# Designing a helical minibinder for a MarR family regulator

How can a small protein grip a surface where charged and hydrophobic side chains lie side by side? Arginines need polar partners, while neighboring leucines and valines favor nonpolar cover. That was the problem posed by this site on a MarR family winged helix-turn-helix transcriptional regulator from Actinomycetes. All structures and effects on binding described here were computed from models of the complex, and none was measured.

Target sequence: MTDPSSTPPAARPETAAETTAESGGALSEDAVVRLRLVIARLNRQMAQAASGKDLTFAQLSALARVEQYGPLRLGELAARERVAVPSMIRTVGPLTAAGLVAKTPDPLDGRSQLLELTAAGLDAITRIRRERSALLAHRSGRLTPRQCRDLEAAIPVLELLLDEPEPTAPVADTATGTSSDAGTAG

Starting binder, 70 residues: LEELKAEFKKARKEANEELDEIDAKIQELFDRNASKEELLEEGAKFDTVFNSSQARPHELLYLIALAAAQ

A model of the two together, with the target as the first chain:
Amino acid sequence: MTDPSSTPPAARPETAAETTAESGGALSEDAVVRLRLVIARLNRQMAQAASGKDLTFAQLSALARVEQYGPLRLGELAARERVAVPSMIRTVGPLTAAGLVAKTPDPLDGRSQLLELTAAGLDAITRIRRERSALLAHRSGRLTPRQCRDLEAAIPVLELLLDEPEPTAPVADTATGTSSDAGTAG
Amino acid sequence: LEELKAEFKKARKEANEELDEIDAKIQELFDRNASKEELLEEGAKFDTVFNSSQARPHELLYLIALAAAQ
Repeated sequence: MTDPSSTPPAARPETAAETTAESGGALSEDAVVRLRLVIARLNRQMAQAASGKDLTFAQLSALARVEQYGPLRLGELAARERVAVPSMIRTVGPLTAAGLVAKTPDPLDGRSQLLELTAAGLDAITRIRRERSALLAHRSGRLTPRQCRDLEAAIPVLELLLDEPEPTAPVADTATGTSSDAGTAG
Repeated sequence: LEELKAEFKKARKEANEELDEIDAKIQELFDRNASKEELLEEGAKFDTVFNSSQARPHELLYLIALAAAQ
């Protein structure tokens, strides 16, 4: 039969208690609820503070992907963003109209166009990233030195809560170099 | 064009005002160490309003860009 520890809801009194005690710690339910709300509220506040508040999340995400993977086709961008092509067209249209993304002919297929970040697009995304970081840096000035150290120590712990950055495939271990090792996954 | 820009500002303002009210309520709950149940209820409102508030301003921003390109 299936493993009950992996299937049941979080409220499994006997099994969950034993598993938690044997496998490591667990945050209290109060801490989980508060942490999630703090993250959500902080995320919104950073978005409000940045000069890119005229860009949607989808637009900013698409801009970042074009920076990282461009030149690329719109269909390829849609696949990377896990959205349908019509939705990506609506997202990218304003970016090209604002001069942040350029369309260039695909030299391998003259009917297709490639999306590419312009100098203005790079400047915009760089400025937005800087402004969001500046909000955090400014607010950290309200902390005591001890609170800053506690927060800095918590960062690697928070990183452990993130999903794996690539598939769980073993390919990550075959790449000892640092650059392009996401690329060994292709 | 100017009508679309005005509508965008209005939609963004209304969405932010609703979120500001929910945010203030959540902060009040934090300050008094309110129950998990109260935090979950208000947090669900935050999530619902935040997710729904993105669609209209996003659509309007797209329409503004189309109109400005003419």

The binder met the target with two helices. Each variant was compared with the parent sequence, meaning the best design up to that point, and all mutations were in the binder.

## 1. p.Gly43Trp + p.Phe46Tyr

In helix 2, Gly43 grazed the target's Arg36 and Leu37, while Phe46 packed against its Ala40, Arg41 and Arg44. Judged against the parent sequence, the pair conferred diminished predicted binding.

No reliable binding arrangement emerged. Tryptophan may have been too large for the space over glycine, or the tyrosine hydroxyl may have been buried without a partner.

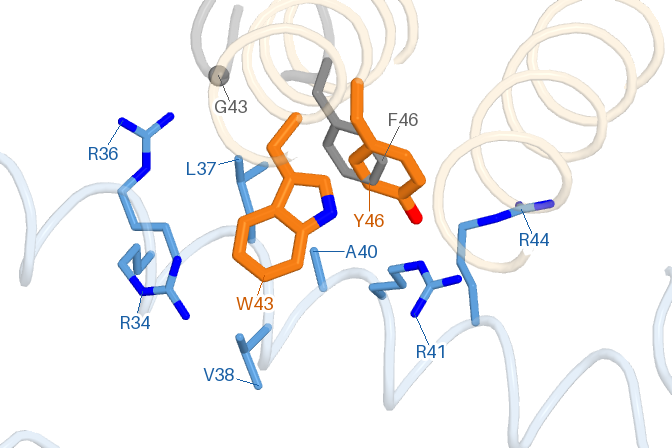
The p.Gly43Trp + p.Phe46Tyr sites near target Arg36, Leu37, Ala40, Arg41 and Arg44, with old side chains gray, new ones orange and target residues blue. In every panel, a dashed line is a polar contact in that particular model; some don't hold up in repeat predictions, and the text doesn't count them.

## 2. p.Phe30Gln + p.Tyr62Leu

Phe30, in helix 1, lay against the target's Arg34, Leu37 and Val38. Tyr62, in helix 2, rested on its Arg90 and Pro94. With these mutations, the binder was predicted to hold the target less firmly.

The complex could not be modelled with confidence. Both changes removed an aromatic ring, and polar glutamine would plausibly cover leucine and valine poorly, but their effects were not separated.

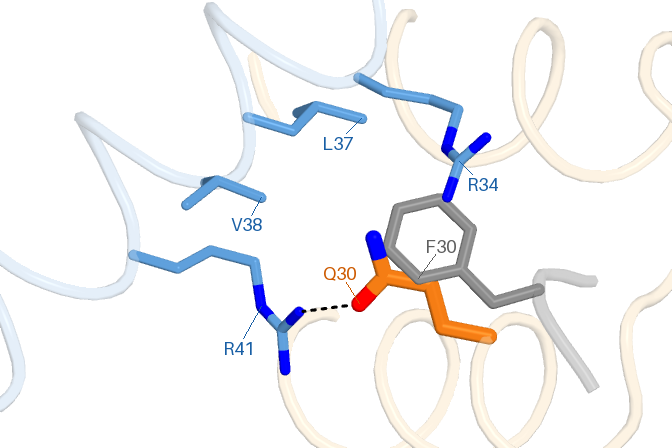
The p.Phe30Gln site with target Arg34, Leu37, Val38 and Arg41.

## 3. p.Leu19Asn + p.Gln27Met

Both positions lay in helix 1, where Leu19 packed on target Arg44 and Gln27 packed on and hydrogen-bonded to target Arg41. Compared with the parent sequence, this variant showed a loss of predicted affinity.

Its placement on the target was uncertain. Arginine offers both a hydrocarbon stem and a charged tip. Asparagine may have covered the stem of Arg44 less well, and methionine is a poor hydrogen-bond partner for the tip of Arg41.

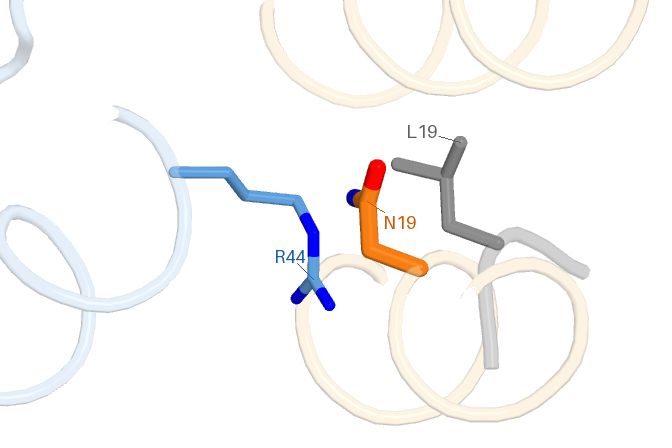
The p.Leu19Asn site with target Arg44.

## 4. p.Phe30Tyr + p.Phe50Trp

Phe30 covered the target's Arg34, Leu37 and Val38, and Phe50, in helix 2, leaned on its Arg44. With the parent sequence as the baseline, the pair lowered computed affinity.

No trustworthy pose was found. Both positions stayed aromatic, so an added hydroxyl or a larger ring system may have been enough to upset the fit.

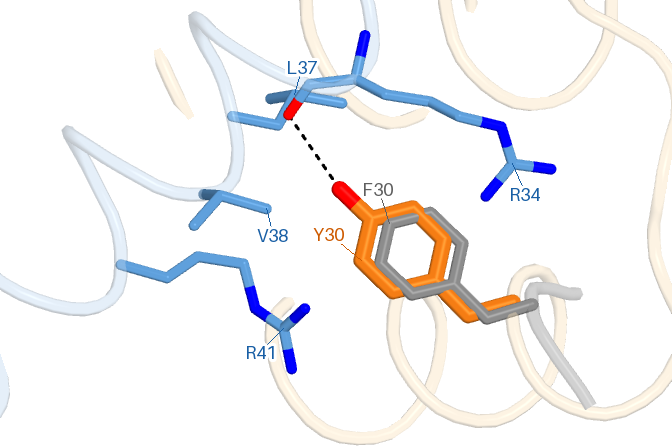
The p.Phe30Tyr site with target Arg34, Leu37, Val38 and Arg41.

## 5. p.Gln27Glu + p.Gly43Ala

Gln27 hydrogen-bonded to target Arg41, and Gly43 sat just within reach of target Arg36 and Leu37. Relative to the parent sequence, these mutations weakened predicted binding.

The binder had no dependable position on the target. Glutamate beside arginine looks attractive, but it would have added charge near the binder's Asp23, already paired with Arg41. Alternatively, position 43 may have lacked room even for a methyl group, which would also fit the tryptophan result.

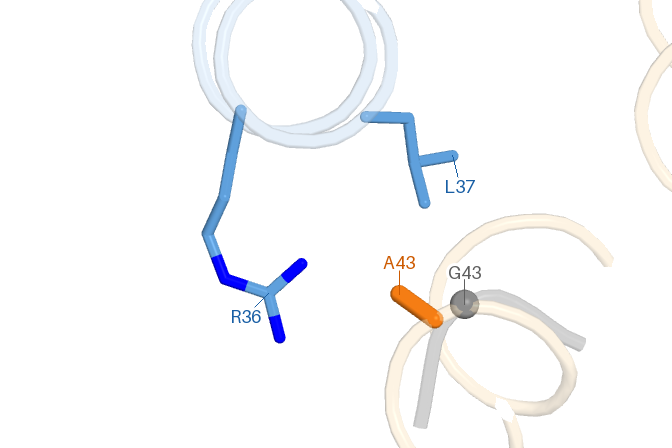
The p.Gly43Ala site with target Arg36 and Leu37.

## 6. p.Phe30Tyr + p.Asp47Gln

Phe30 packed on the target's Arg34, Leu37 and Val38, while Asp47, in helix 2, formed a salt bridge with its Arg36. With this pair, the binder held the target less firmly in the prediction.

The modelled complex was unreliable. Neutral glutamine could not preserve the salt bridge. Phe30 had also now been replaced by more polar residues in three poorer variants, suggesting a preference for a nonpolar ring, although it was never changed alone.

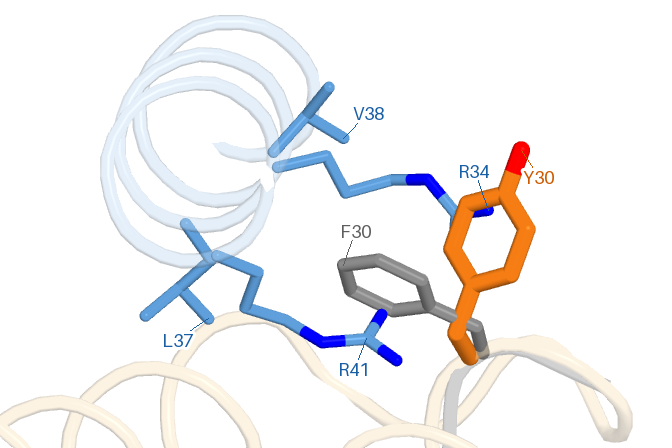
The p.Phe30Tyr site, superimposed on the parent's pose, with target Arg34, Leu37, Val38 and Arg41.

## 7. p.Tyr62His

Tyr62 lay across the target's Arg90 and Pro94. Compared with the parent sequence, the binder carrying histidine showed essentially no change in predicted affinity.

His62 still packed on Arg90 but no longer on Pro94. A smaller flat ring apparently sufficed. The starting sequence remained the parent.

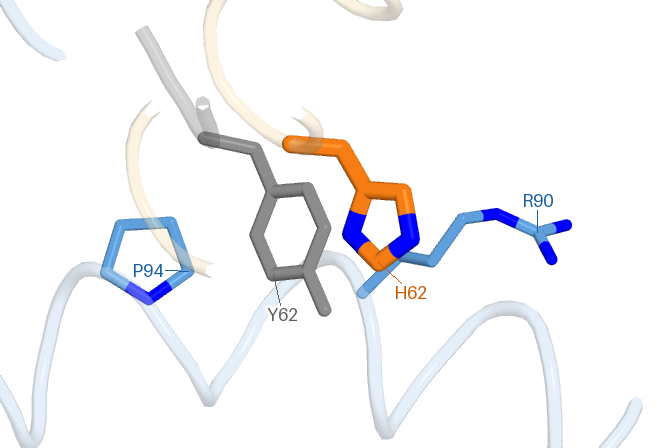
The p.Tyr62His site with target Arg90 and Pro94.

## 8. p.Gln54Glu + p.His58Asn

In helix 2, Gln54 had no consistent target contact, while His58 packed on and hydrogen-bonded to Thr56 in a target loop. Against the parent baseline, the pair raised predicted affinity.

Glu54 packed on target Phe57 and hydrogen-bonded to its backbone, and Asn58 kept the interactions with Thr56. Elsewhere, binder Phe8 gained packing on target Asp54, binder Arg12 bonded to the backbone of target Leu55, and binder Phe50 reached target Phe57.

A carboxylate is a good acceptor for the backbone NH groups exposed at the start of a helix, which may explain the fit at Phe57, though neither mutation was tested alone. This variant became the parent sequence.

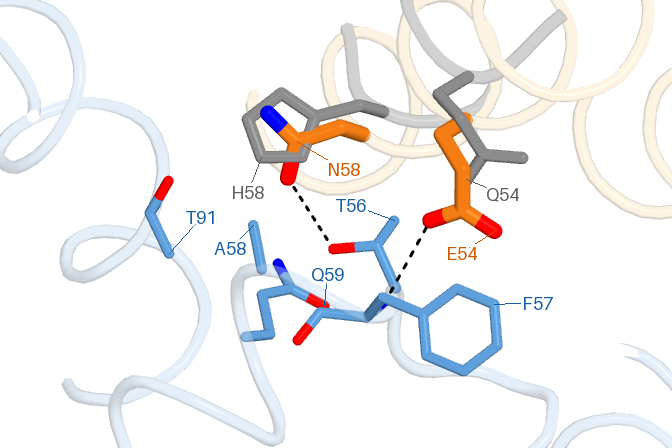
The p.Gln54Glu + p.His58Asn sites with target Thr56, Phe57, Ala58, Gln59 and Thr91.

## 9. p.Leu39Glu + p.Tyr62Ile

Leu39, in helix 2, packed against the target's Val33, Arg34 and Leu37, and Tyr62 against its Arg90 and Pro94. Judged against the parent sequence, these mutations conferred greatly diminished predicted binding.

No credible pose remained. Burying a charge against valine and leucine was probably costly. Isoleucine may also have contributed: like leucine earlier, it lacked the flat ring shared by tyrosine and histidine.

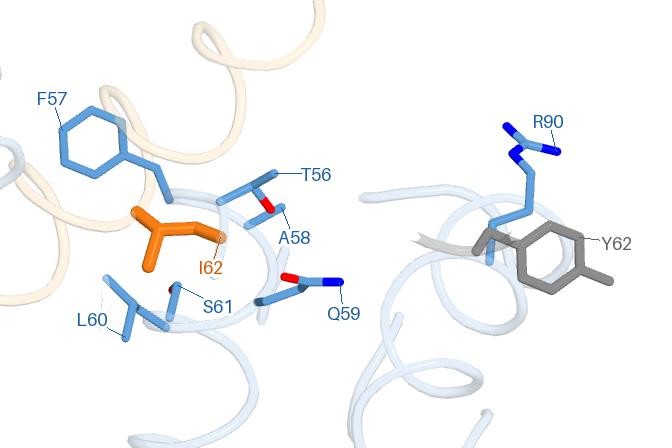
The p.Tyr62Ile site, superimposed on the parent's pose, with target Thr56, Phe57, Ala58, Gln59 and Arg90.

## 10. p.Ser52Ala + p.Leu63Gln

Neither Ser52 nor Leu63, both in helix 2, touched the target consistently. With these mutations, the binder was predicted to hold the target more firmly.

The new residues also stayed off the interface, but binder Glu59 gained a salt bridge with target Arg90. Any effect was presumably indirect, perhaps because alanine favors a helix more than serine does. Both mutations were carried forward.

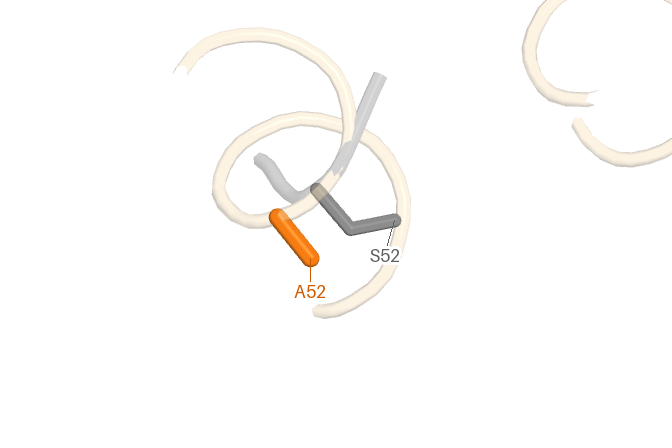
The p.Ser52Ala site, with no target residue close enough to be drawn.

## 11. p.Arg12Tyr + p.Ala65Arg

Arg12, in helix 1, hydrogen-bonded to the backbone of target Lys53 and Leu55. Ala65, in helix 2, packed on target Pro94. In comparison to the parent sequence, the variant showed a drop in computed affinity.

Tyr12 only brushed the target's Gln48 and Lys53. Arg65 reached its Pro94, Ala97 and Ala98, but binder Glu59 and Tyr62 both lost contact with target Arg90. Losing the loop hydrogen bonds, or bringing a positive charge toward Arg90, may have outweighed the wider packing. The parent was retained.

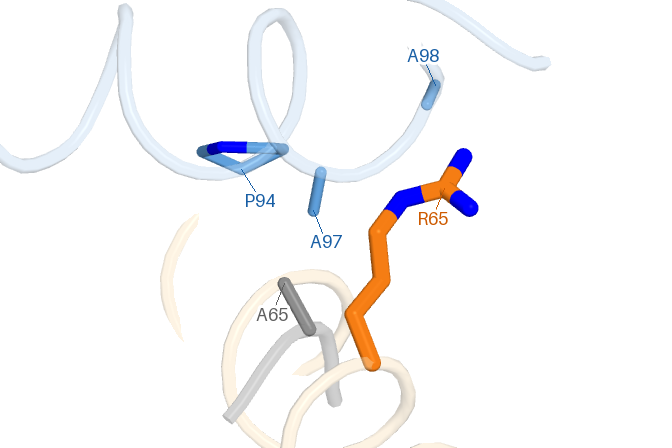
The p.Ala65Arg site with target Pro94, Ala97 and Ala98.

## 12. p.Asn58His + p.Gln63Leu

These mutations restored two starting residues. Asn58 packed on and hydrogen-bonded to target Thr56, while Gln63 had no steady partner on the target. The pair kept predicted affinity at about the parent baseline.

His58 packed on and bonded to both Thr56 and Thr91 of the target, Leu63 made no steady contact, and the salt bridge from binder Glu59 to target Arg90 disappeared. The result hinted that Glu54 and Ala52 mattered more in the earlier gains, although the two reversions could have offset each other. The parent kept Asn58 and Gln63.

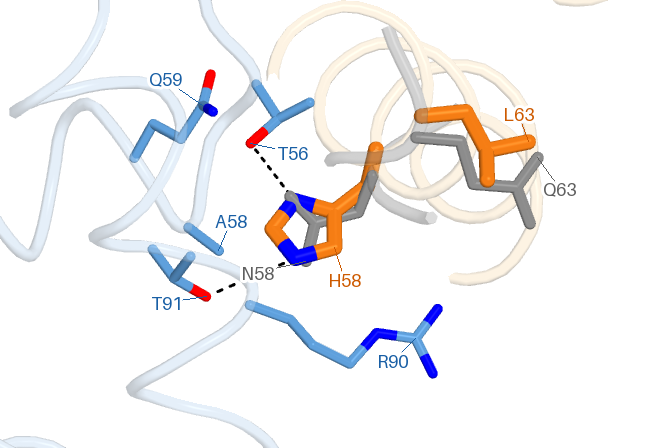
The p.Asn58His + p.Gln63Leu sites with target Thr56, Ala58, Gln59, Arg90 and Thr91.

## 13. p.Asp23Val

Asp23, in helix 1, packed against target Arg41 and formed a salt bridge with it. Judged against the parent sequence, valine conferred far weaker predicted binding.

The binder could no longer be placed with confidence. This single mutation isolated the importance of position 23. Valine probably left Arg41 without a key countercharge, and its branched side chain also suits a helix poorly.

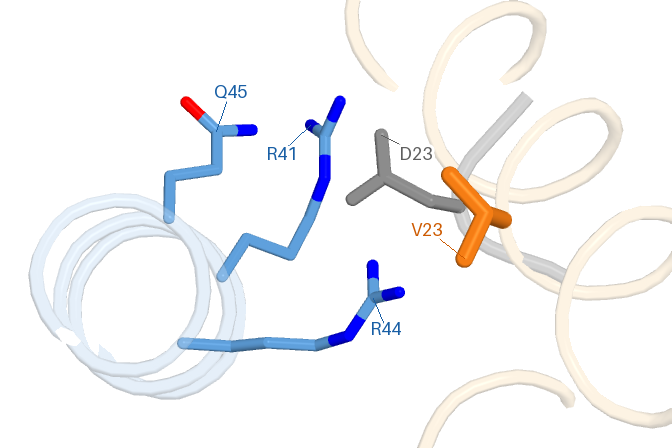
The p.Asp23Val site, superimposed on the parent's pose, with target Arg41, Arg44 and Gln45.

## 14. p.Pro57Ala

Pro57, within helix 2, made only glancing contact with target Thr56. With alanine there, the binder was predicted to hold the target much more firmly.

Ala57 touched Thr56 just as lightly, so contacts did not explain the gain. Proline lacks the backbone NH needed for helical hydrogen bonding, and replacing it probably steadied the segment carrying Glu54 and Asn58. This variant became the parent sequence.

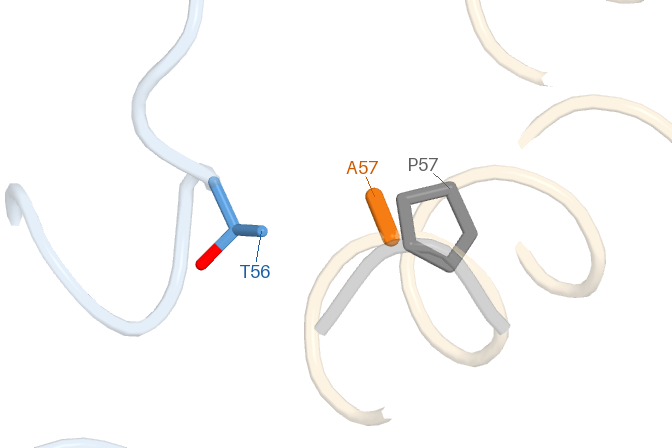
The p.Pro57Ala site with target Thr56.

## 15. p.Phe50Met + p.Glu54His

Phe50 packed on target Arg44, while Glu54 packed on target Thr56 and hydrogen-bonded to the backbone of target Phe57. Compared with the parent sequence, the variant showed a loss of expected affinity.

Met50 still touched Arg44, but His54 found no steady partner. Binder Arg12, Asp23 and Leu39 also lost their contacts with target Leu55, Gln45 and Arg34, respectively. Removing the carboxylate may have loosened the interface, though methionine could have shared responsibility. Neither mutation was kept.

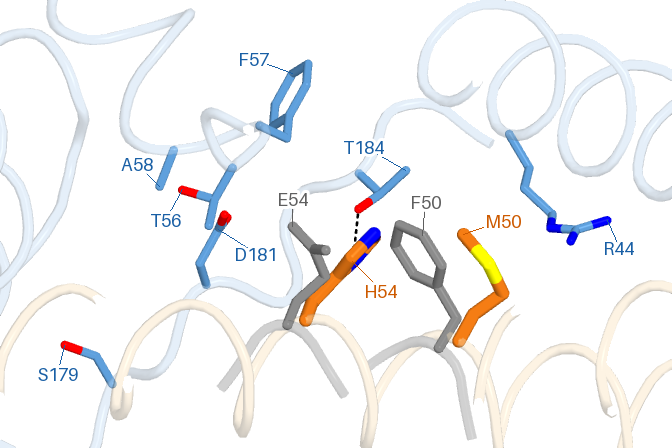
The p.Phe50Met + p.Glu54His sites with target Arg44, Thr56, Phe57 and Ala58.

## What the target favored

The best design was variant 14, carrying p.Ser52Ala + p.Gln54Glu + p.Pro57Ala + p.His58Asn + p.Leu63Gln. Its interface was modelled with confidence, and its predicted binding was far better than that of the starting binder.

Final sequence: LEELKAEFKKARKEANEELDEIDAKIQELFDRNASKEELLEEGAKFDTVFNASEARANELLYQIALAAAQ

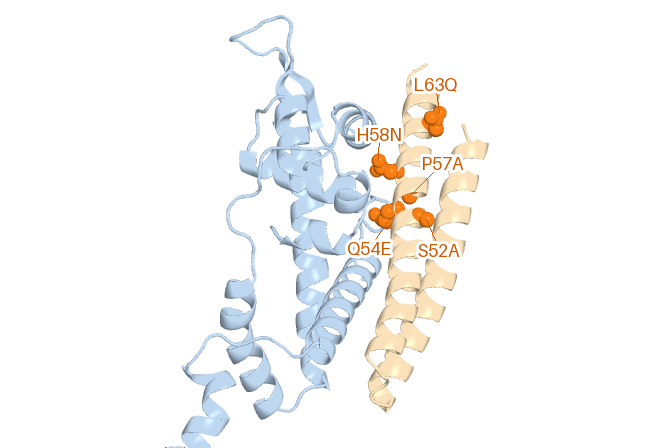
The final complex, with the target pale blue, the binder pale orange and side chains that differ from the start shown as orange spheres.

The predictions favored polar partners for the target's arginines. Binder Asp23 at Arg41 had the clearest support, with Gln27 beside it, Asp20 at Arg44 and Asp47 at Arg36. Nonpolar packing completed this region: binder Ile26, Phe30, Leu39 and Leu40 covered the target's Val33, Leu37 and Val38, while binder Leu19, Phe46 and Phe50 lay along its Arg44.

Around the target's loop and its Phe57, the models favored backbone hydrogen bonds from binder Arg12 and Glu54, with asparagine or histidine at position 58 facing target Thr56. Tyrosine or histidine at binder position 62 suited target Arg90, and alanine at 57 was strongly preferred to proline.

The predictions argued most clearly against losing the carboxylate of binder Asp23 or keeping proline at 57. With less certainty, because the mutations came in pairs, they also disfavored polarity at binder positions 30 and 39, added bulk at 43, 46 and 50, and branched aliphatic residues at 62.